# Editing a minibinder against a bacterial GAF domain-containing protein

The target is a bacterial GAF domain-containing protein: MSFDIPDLTGSITERYADLADAARGLVSGESDRIANAANLSALVYHSLPQLNWVGFYLYDGTELVVGPFQGKPACIRIPLDRGVCGAAARTRETQRVADVHAVPDHIACDGDSRSELVIPLVARDQLIGVFDLDSPVTDRFTAADQAGLEAIAAVFVESLG

The starting binder is: SRMENKNILIMYVYKFFGKTLRAFKKYRDGEITKKELEEALEAIRQSMYKVFKAYGYTDDEIEEIFNLMVRLGSIPGVDEDAALEEIVKLVLQ

Folding the sequences together gives this model.
Amino acid sequence: MSFDIPDLTGSITERYADLADAARGLVSGESDRIANAANLSALVYHSLPQLNWVGFYLYDGTELVVGPFQGKPACIRIPLDRGVCGAAARTRETQRVADVHAVPDHIACDGDSRSELVIPLVARDQLIGVFDLDSPVTDRFTAADQAGLEAIAAVFVESLG
Amino acid sequence: SRMENKNILIMYVYKFFGKTLRAFKKYRDGEITKKELEEALEAIRQSMYKVFKAYGYTDDEIEEIFNLMVRLGSIPGVDEDAALEEIVKLVLQ
Repeated sequence: MSFDIPDLTGSITERYADLADAARGLVSGESDRIANAANLSALVYHSLPQLNWVGFYLYDGTELVVGPFQGKPACIRIPLDRGVCGAAARTRETQRVADVHAVPDHIACDGDSRSELVIPLVARDQLIGVFDLDSPVTDRFTAADQAGLEAIAAVFVESLG
Repeated sequence: SRMENKNILIMYVYKFFGKTLRAFKKYRDGEITKKELEEALEAIRQSMYKVFKAYGYTDDEIEEIFNLMVRLGSIPGVDEDAALEEIVKLVLQ
């Protein structure tokens, strides 16, 4: 039984509406954060083009630790004072980086990555972690991508109850 | 079985019903013609066959699910959560 969601047609808004619908259905009735992070990473990774990494880093009270993901092996631990993921966690604001090679604070976990979107995950005023997406293409993530993927991150946070 | 694949089946229900709702909205808003609506609904039907056949649903079951989606999706301002719950119940019965 193959996972096959090949709907790359339609406007970007329609594609993200489809993705958000799929995400809500996929986590429906499940509150385990590892299960939901794993399935949402797979859903997003297989639904959108030009991504080389999609995953979660989970906050352990001190730093970000790699959680479920799709892609090549990644950095295991990221301090909150380092990198694009650290910045998202620290500021609690989405970080959208058009070219990671132009960012002096970038942590190069995958040498093929050229652009990155990192969305902080916050529930009840507590940092849960970050949702991190990498692309081998510069400027892969537009404002529309950010809004659409922030909606997916919200589905994850809401699933936790 | 259908229960082992519950979360995947629910994912597809949400996806197909979302597409159905948006097709009817475009038609009501004058963005597409009735013929274009019928074409969109037929594309959704065909995608449903591809997916649900792989999970062991019969043609009759798939038609019943599709007809329910179309009926509920055609209602302006439908309660989406209630509609999804009804469709999921049919799919998982």

All structures and outcomes here are computed predictions, and none has been checked by measurement.

1. For the I10Y and K15H design, binding probably improves over the start. Both edits sit on the binder's first helix. Y10 keeps isoleucine's contact with target G25 and reaches S28. Where lysine only grazed the target, H15 packs against target P6 and D18 and hydrogen-bonds to the D7 backbone. Either edit could be responsible, and this design becomes the parent.

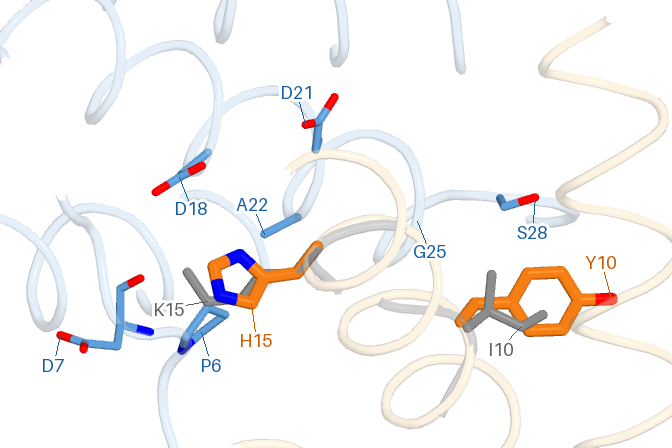
K15H and I10Y near target P6, D7, D18, G25 and S28, with old side chains gray, new ones orange and target residues blue. Throughout, dashed lines are the polar contacts of just the one model drawn; the text goes by what most predictions agree on, which may be fewer bonds.

2. The binder with N7I, I8S and Y14W is predicted to fall far short of the parent, with no reliable bound position. Binder N7 and I8 were marginal contacts, while Y14 lay against target R24 and G25. Tryptophan may fit poorly against that helix, though its effect is not isolated.

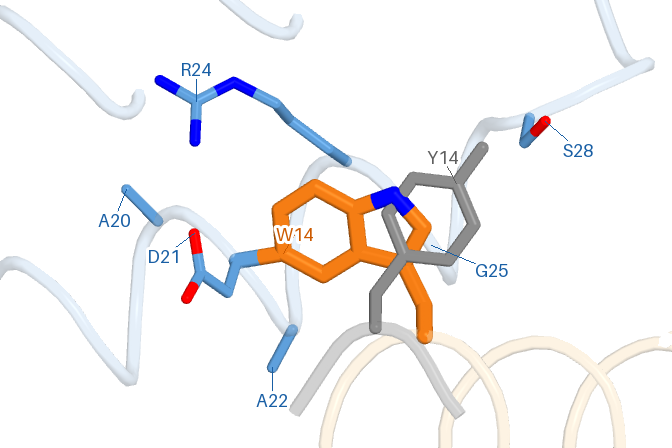
Y14W beside target D21, R24 and G25.

3. Against the parent, M11W and K26R are predicted to make a far poorer binder, without a convincing pose. Binder M11 nestled among target P6, A22 and L26, and binder K26 paired with target E14. Arginine keeps the charge, so crowding by tryptophan seems the likelier cause.

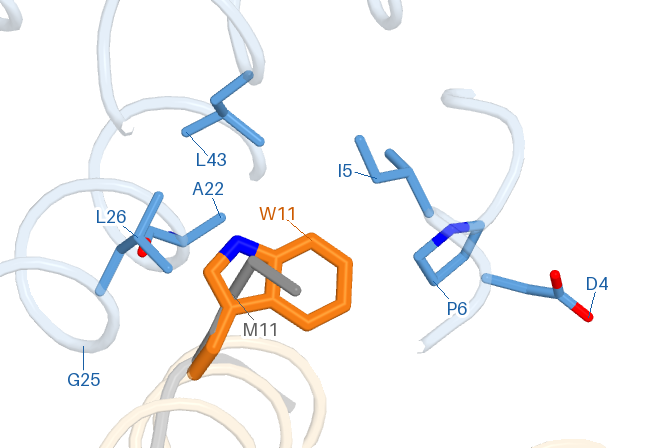
M11W among target P6, A22, L26 and L43.

4. Carrying I8L, Y10F and R22S, the modelled complex appears far less stable than the parent, and its geometry is uncertain. Serine cannot replace the salt bridges from binder R22 to target D18 and D21, which plausibly matters more than the two conservative edits.

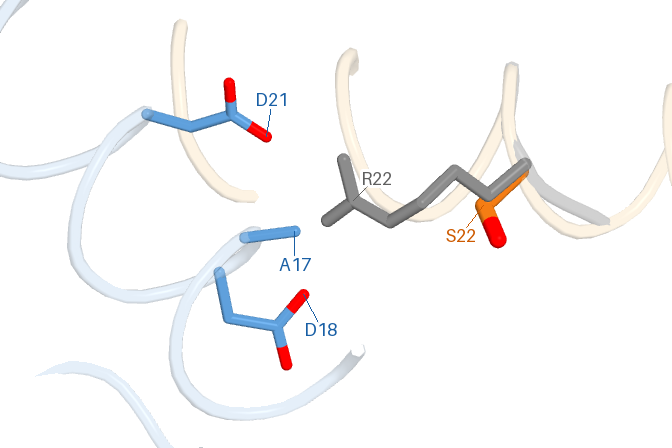
R22S overlaid on the parent's pose, near target A17, D18 and D21.

5. With Y12R and G18N, binding probably deteriorates sharply, and no dependable pose emerges. Binder Y12 lay along target D4, I5 and P6, hydrogen-bonding to the backbone of that loop. Arginine may lose this fit, or asparagine may crowd the spot where binder G18 approached target D21.

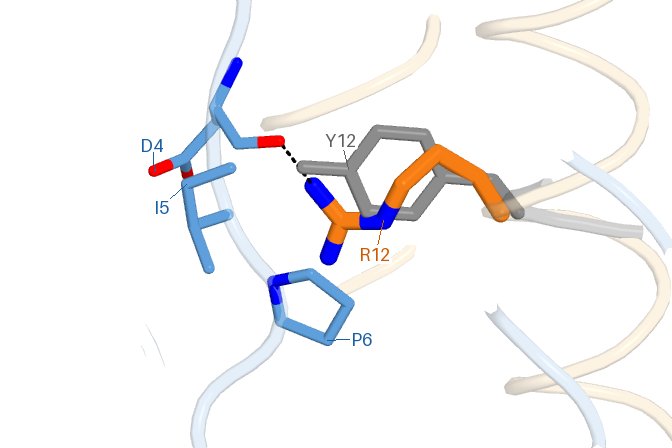
Y12R beside target D4, I5 and P6.

6. The binder with Y12F, Y14L and R22T is expected to underperform the parent badly, and it cannot be placed with confidence. The edits remove the hydroxyl facing the target's loop, the ring against target R24 and G25, and the charge facing target D18 and D21. Any of these losses could contribute.

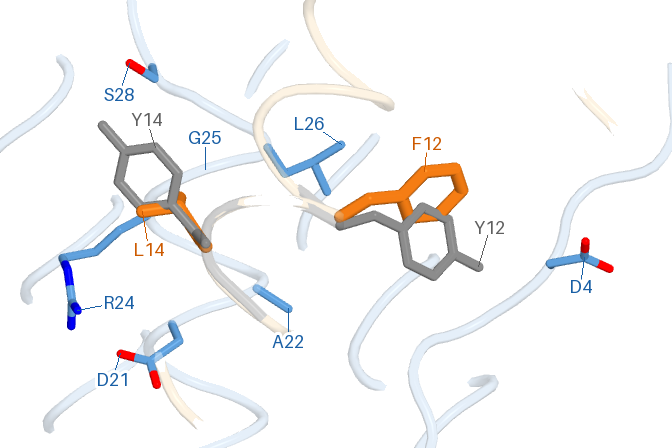
Y12F and Y14L overlaid on the parent's pose, near target D4, R24 and G25.

7. Y14L and K26F are predicted to leave a much poorer binder than the parent, again without a trustworthy pose. Leucine replaces the flat ring over target G25 with a branched side chain, and phenylalanine cannot form a salt bridge with target E14. The two costs cannot be separated.

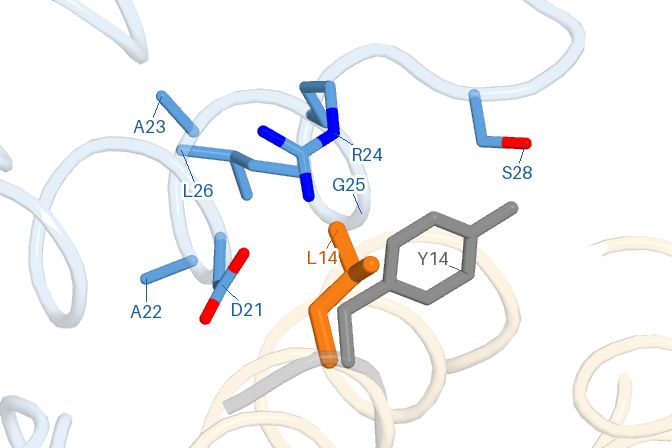
Y14L overlaid on the parent's pose, near target D21, R24 and G25.

8. Carrying Y10T, Y14N and H15F, the modelled complex appears about as stable as the parent. Binder T10 keeps target G25 but loses S28, and binder N14 trades target R24 for D21. F15 adds packing against target A22, while the hydrogen bonds from binder positions 15 and 19 disappear. Gains and losses may cancel, and the parent stays.

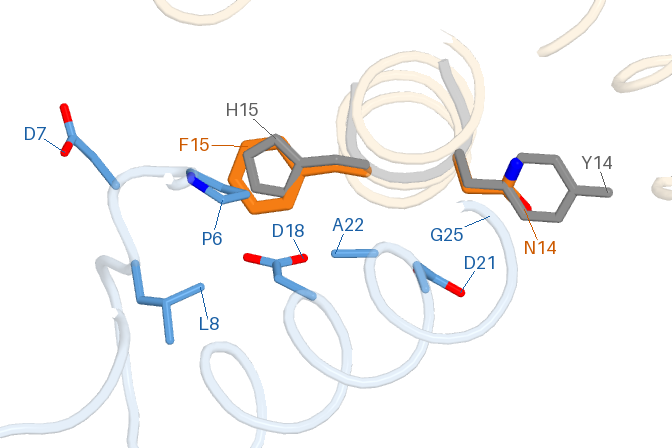
H15F and Y14N near target P6, D18, D21, A22 and G25.

9. For A54K and P76E, binding probably stays about the same. On the binder's second helix, K54 forms a salt bridge with target D4 where alanine had no lasting contact. Loop position 76 remains off the interface. The new ion pair may barely repay the cost of shedding water, and neither edit is kept.

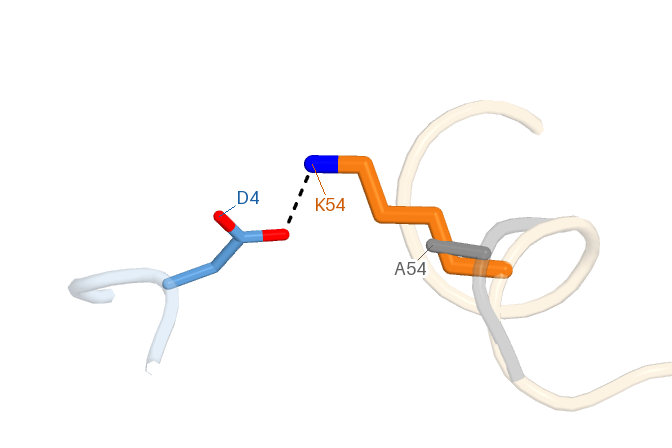
A54K beside target D4.

10. The binder with N5L, I8T and K26E is predicted to trail the parent by a wide margin, with no clear binding mode. Binder N5 and I8 made little or no contact. K26E puts an acid where lysine paired with target E14, so repulsion is a reasonable suspect.

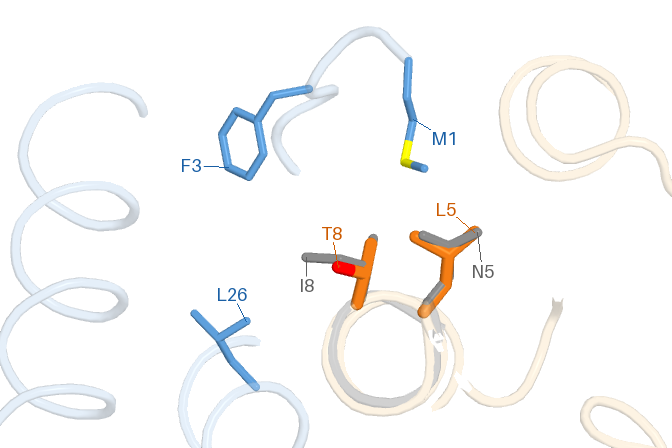
I8T and N5L overlaid on the parent's pose, near target M1, F3 and L26.

11. Against the parent, I8L, Y10L and M11F are predicted to give a far weaker binder. Yet L8 now packs against target F3, and F11 adds target F3 and L43 to methionine's contacts. Meanwhile L10 loses target S28, and hydrogen bonds to target D7 and T9 vanish. The rigid ring may shift the helix, but the contacts do not establish that.

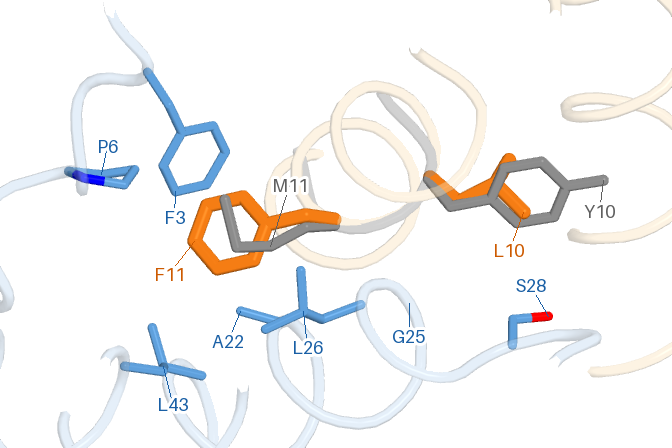
M11F and Y10L near target F3, A22, G25, L26 and L43.

12. Carrying Y10T, H15F and N67Q, the modelled complex appears more stable, and this design becomes the parent. T10 retains only target G25. F15 keeps target P6 and D18 and adds A22, suggesting that nonpolar packing can make up for the lost hydrogen bonds to target D7 and T9. Position 67, on the binder's third helix, has no steady contact before or after. Design 8 shared Y10T and H15F, so either keeping binder Y14 helps or Q67 acts indirectly.

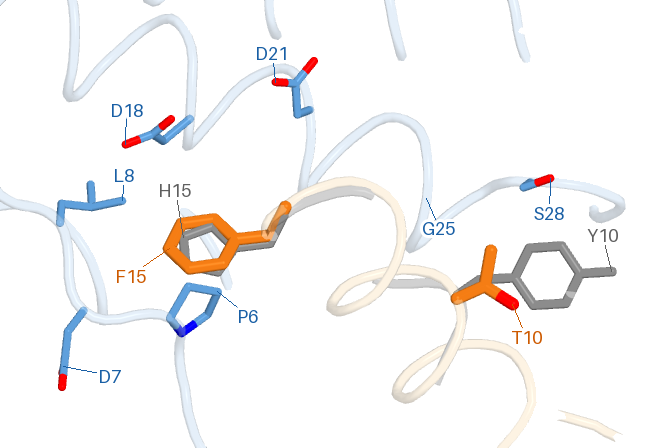
H15F and Y10T near target P6, D18, G25 and S28.

13. With N5Y and A43E, binding probably persists much as before. Binder Y5 gains a contact with target F3 that asparagine lacked, while position 43 on the second helix stays clear of the target. Extra packing at this edge seems to offer little, and the parent is retained.

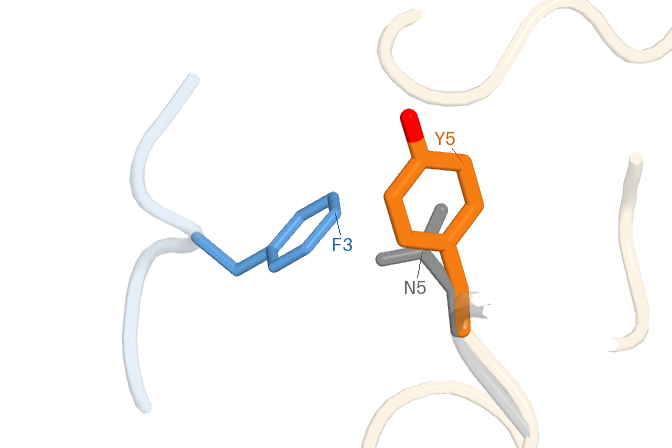
N5Y beside target F3.

14. The binder with Y12H and F15W is expected to underperform the parent. H12 hydrogen-bonds to the target F3 backbone but gives up tyrosine's bonds to target D4 and I5, along with its packing. W15 extends phenylalanine's contacts to target D7 and L8. The looser hold on the loop may outweigh that gain, or tryptophan may be too bulky.

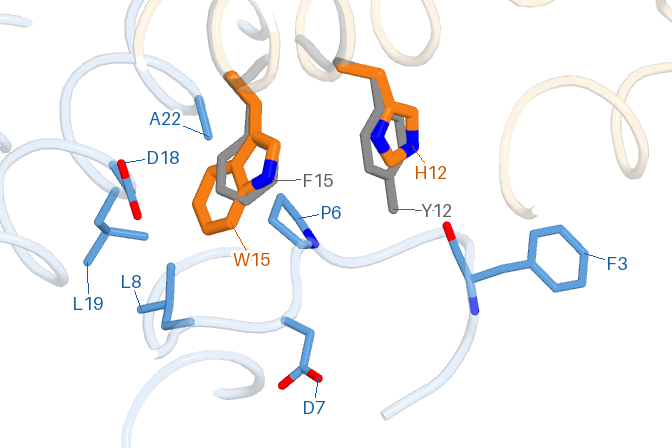
F15W and Y12H near target F3, P6, D7, L8 and A22.

15. Y12D and R22F are predicted to leave the binder far poorer than the parent, with no credible pose. Aspartate replaces a packed ring with a negative charge near target D4, and phenylalanine cannot pair with target D18 or D21. Both seem ill suited to this acidic surface.

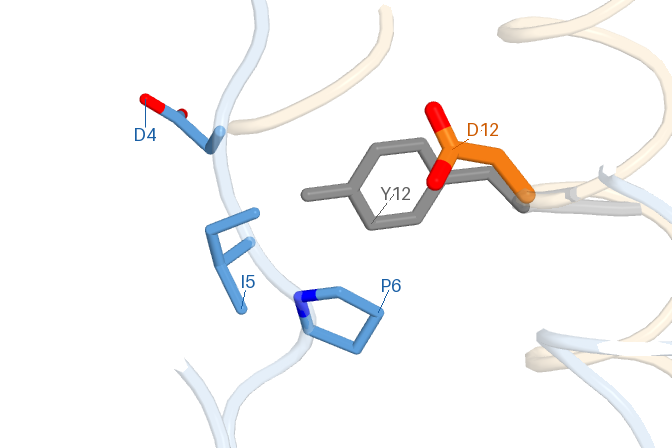
Y12D beside target D4, I5 and P6.

16. Carrying K19S and R22E, the modelled complex appears much less stable than the parent, and its arrangement is unresolved. Binder K19 and R22 both formed salt bridges with target D18, and the arginine also reached D21. Removing both positive charges and adding an acid likely turns attraction into repulsion.

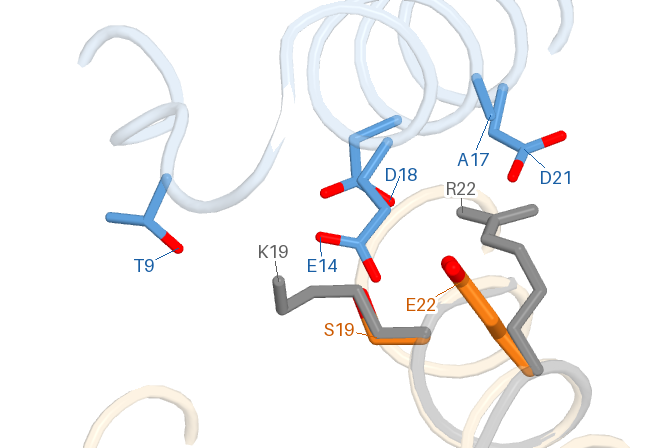
R22E and K19S overlaid on the parent's pose, near target E14, D18 and D21.

17. For M11A, G18A and A54V, binding probably deteriorates. Binder A11 still meets target A22 and L26 but swaps P6 for F3. Binder A18 and V54 settle more closely against target D21 and M1, respectively, while binder R22 loses target A17 and its bridge to D21. An underfilled nonpolar patch or that lost bridge could explain the decline.

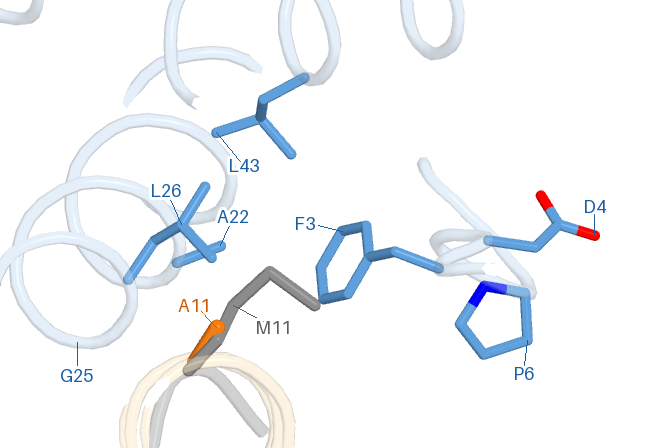
M11A among target F3, P6, A22 and L26.

18. The binder with T10K and D29E is predicted to roughly match the parent. K10 keeps target G25 and hydrogen-bonds to the S28 backbone, and binder N7 gains bonds to the backbone of target L26 and S28. Binder position 29 stays out of contact. The new bonds may simply replace bonds to water, and neither edit is carried forward.

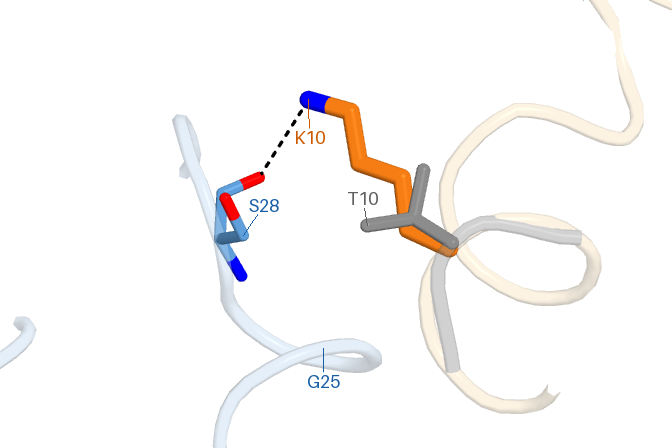
T10K beside target G25 and S28.

The best overall is design 12, which carries I10T, K15F and N67Q relative to the start and is predicted to bind far better: SRMENKNILTMYVYFFFGKTLRAFKKYRDGEITKKELEEALEAIRQSMYKVFKAYGYTDDEIEEIFQLMVRLGSIPGVDEDAALEEIVKLVLQ

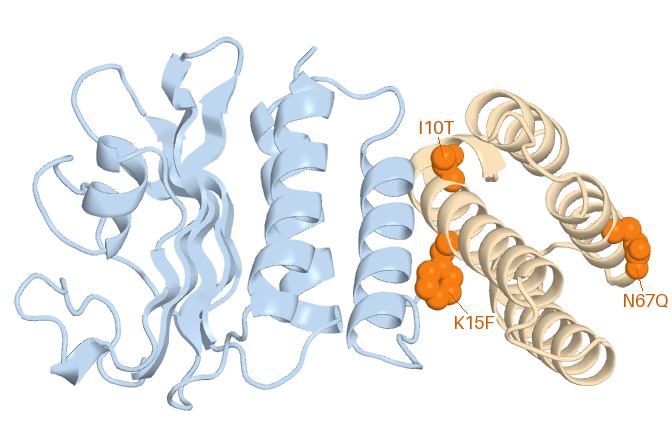
The final complex, with the target pale blue, the binder pale orange, and I10T, K15F and N67Q as orange spheres.

The predictions favor a binder whose first helix offers a nonpolar center beside a run of positive charges. Flexible M11 and aromatic F15 cover the patch formed by target P6, A22 and L26. Binder Y12 supplies a ring and backbone-directed hydrogen bonds at the target's N-terminal loop, while binder Y14 lies against target D21, R24 and G25. Binder K19, R22 and K26 complement the target's acidic E14, D18 and D21. Binder position 10 is more permissive, accepting threonine, tyrosine or lysine against target G25.

The predictions disfavor designs that put a large ring or alanine at binder position 11, replace Y12 or R22, put leucine or tryptophan at 14, or remove the positive charge at 26. Each of those changes came with other edits, so individual blame remains an inference. Extra contacts at the rim bring little predicted benefit, and the favored designs preserve both the central packing and the charge pairing.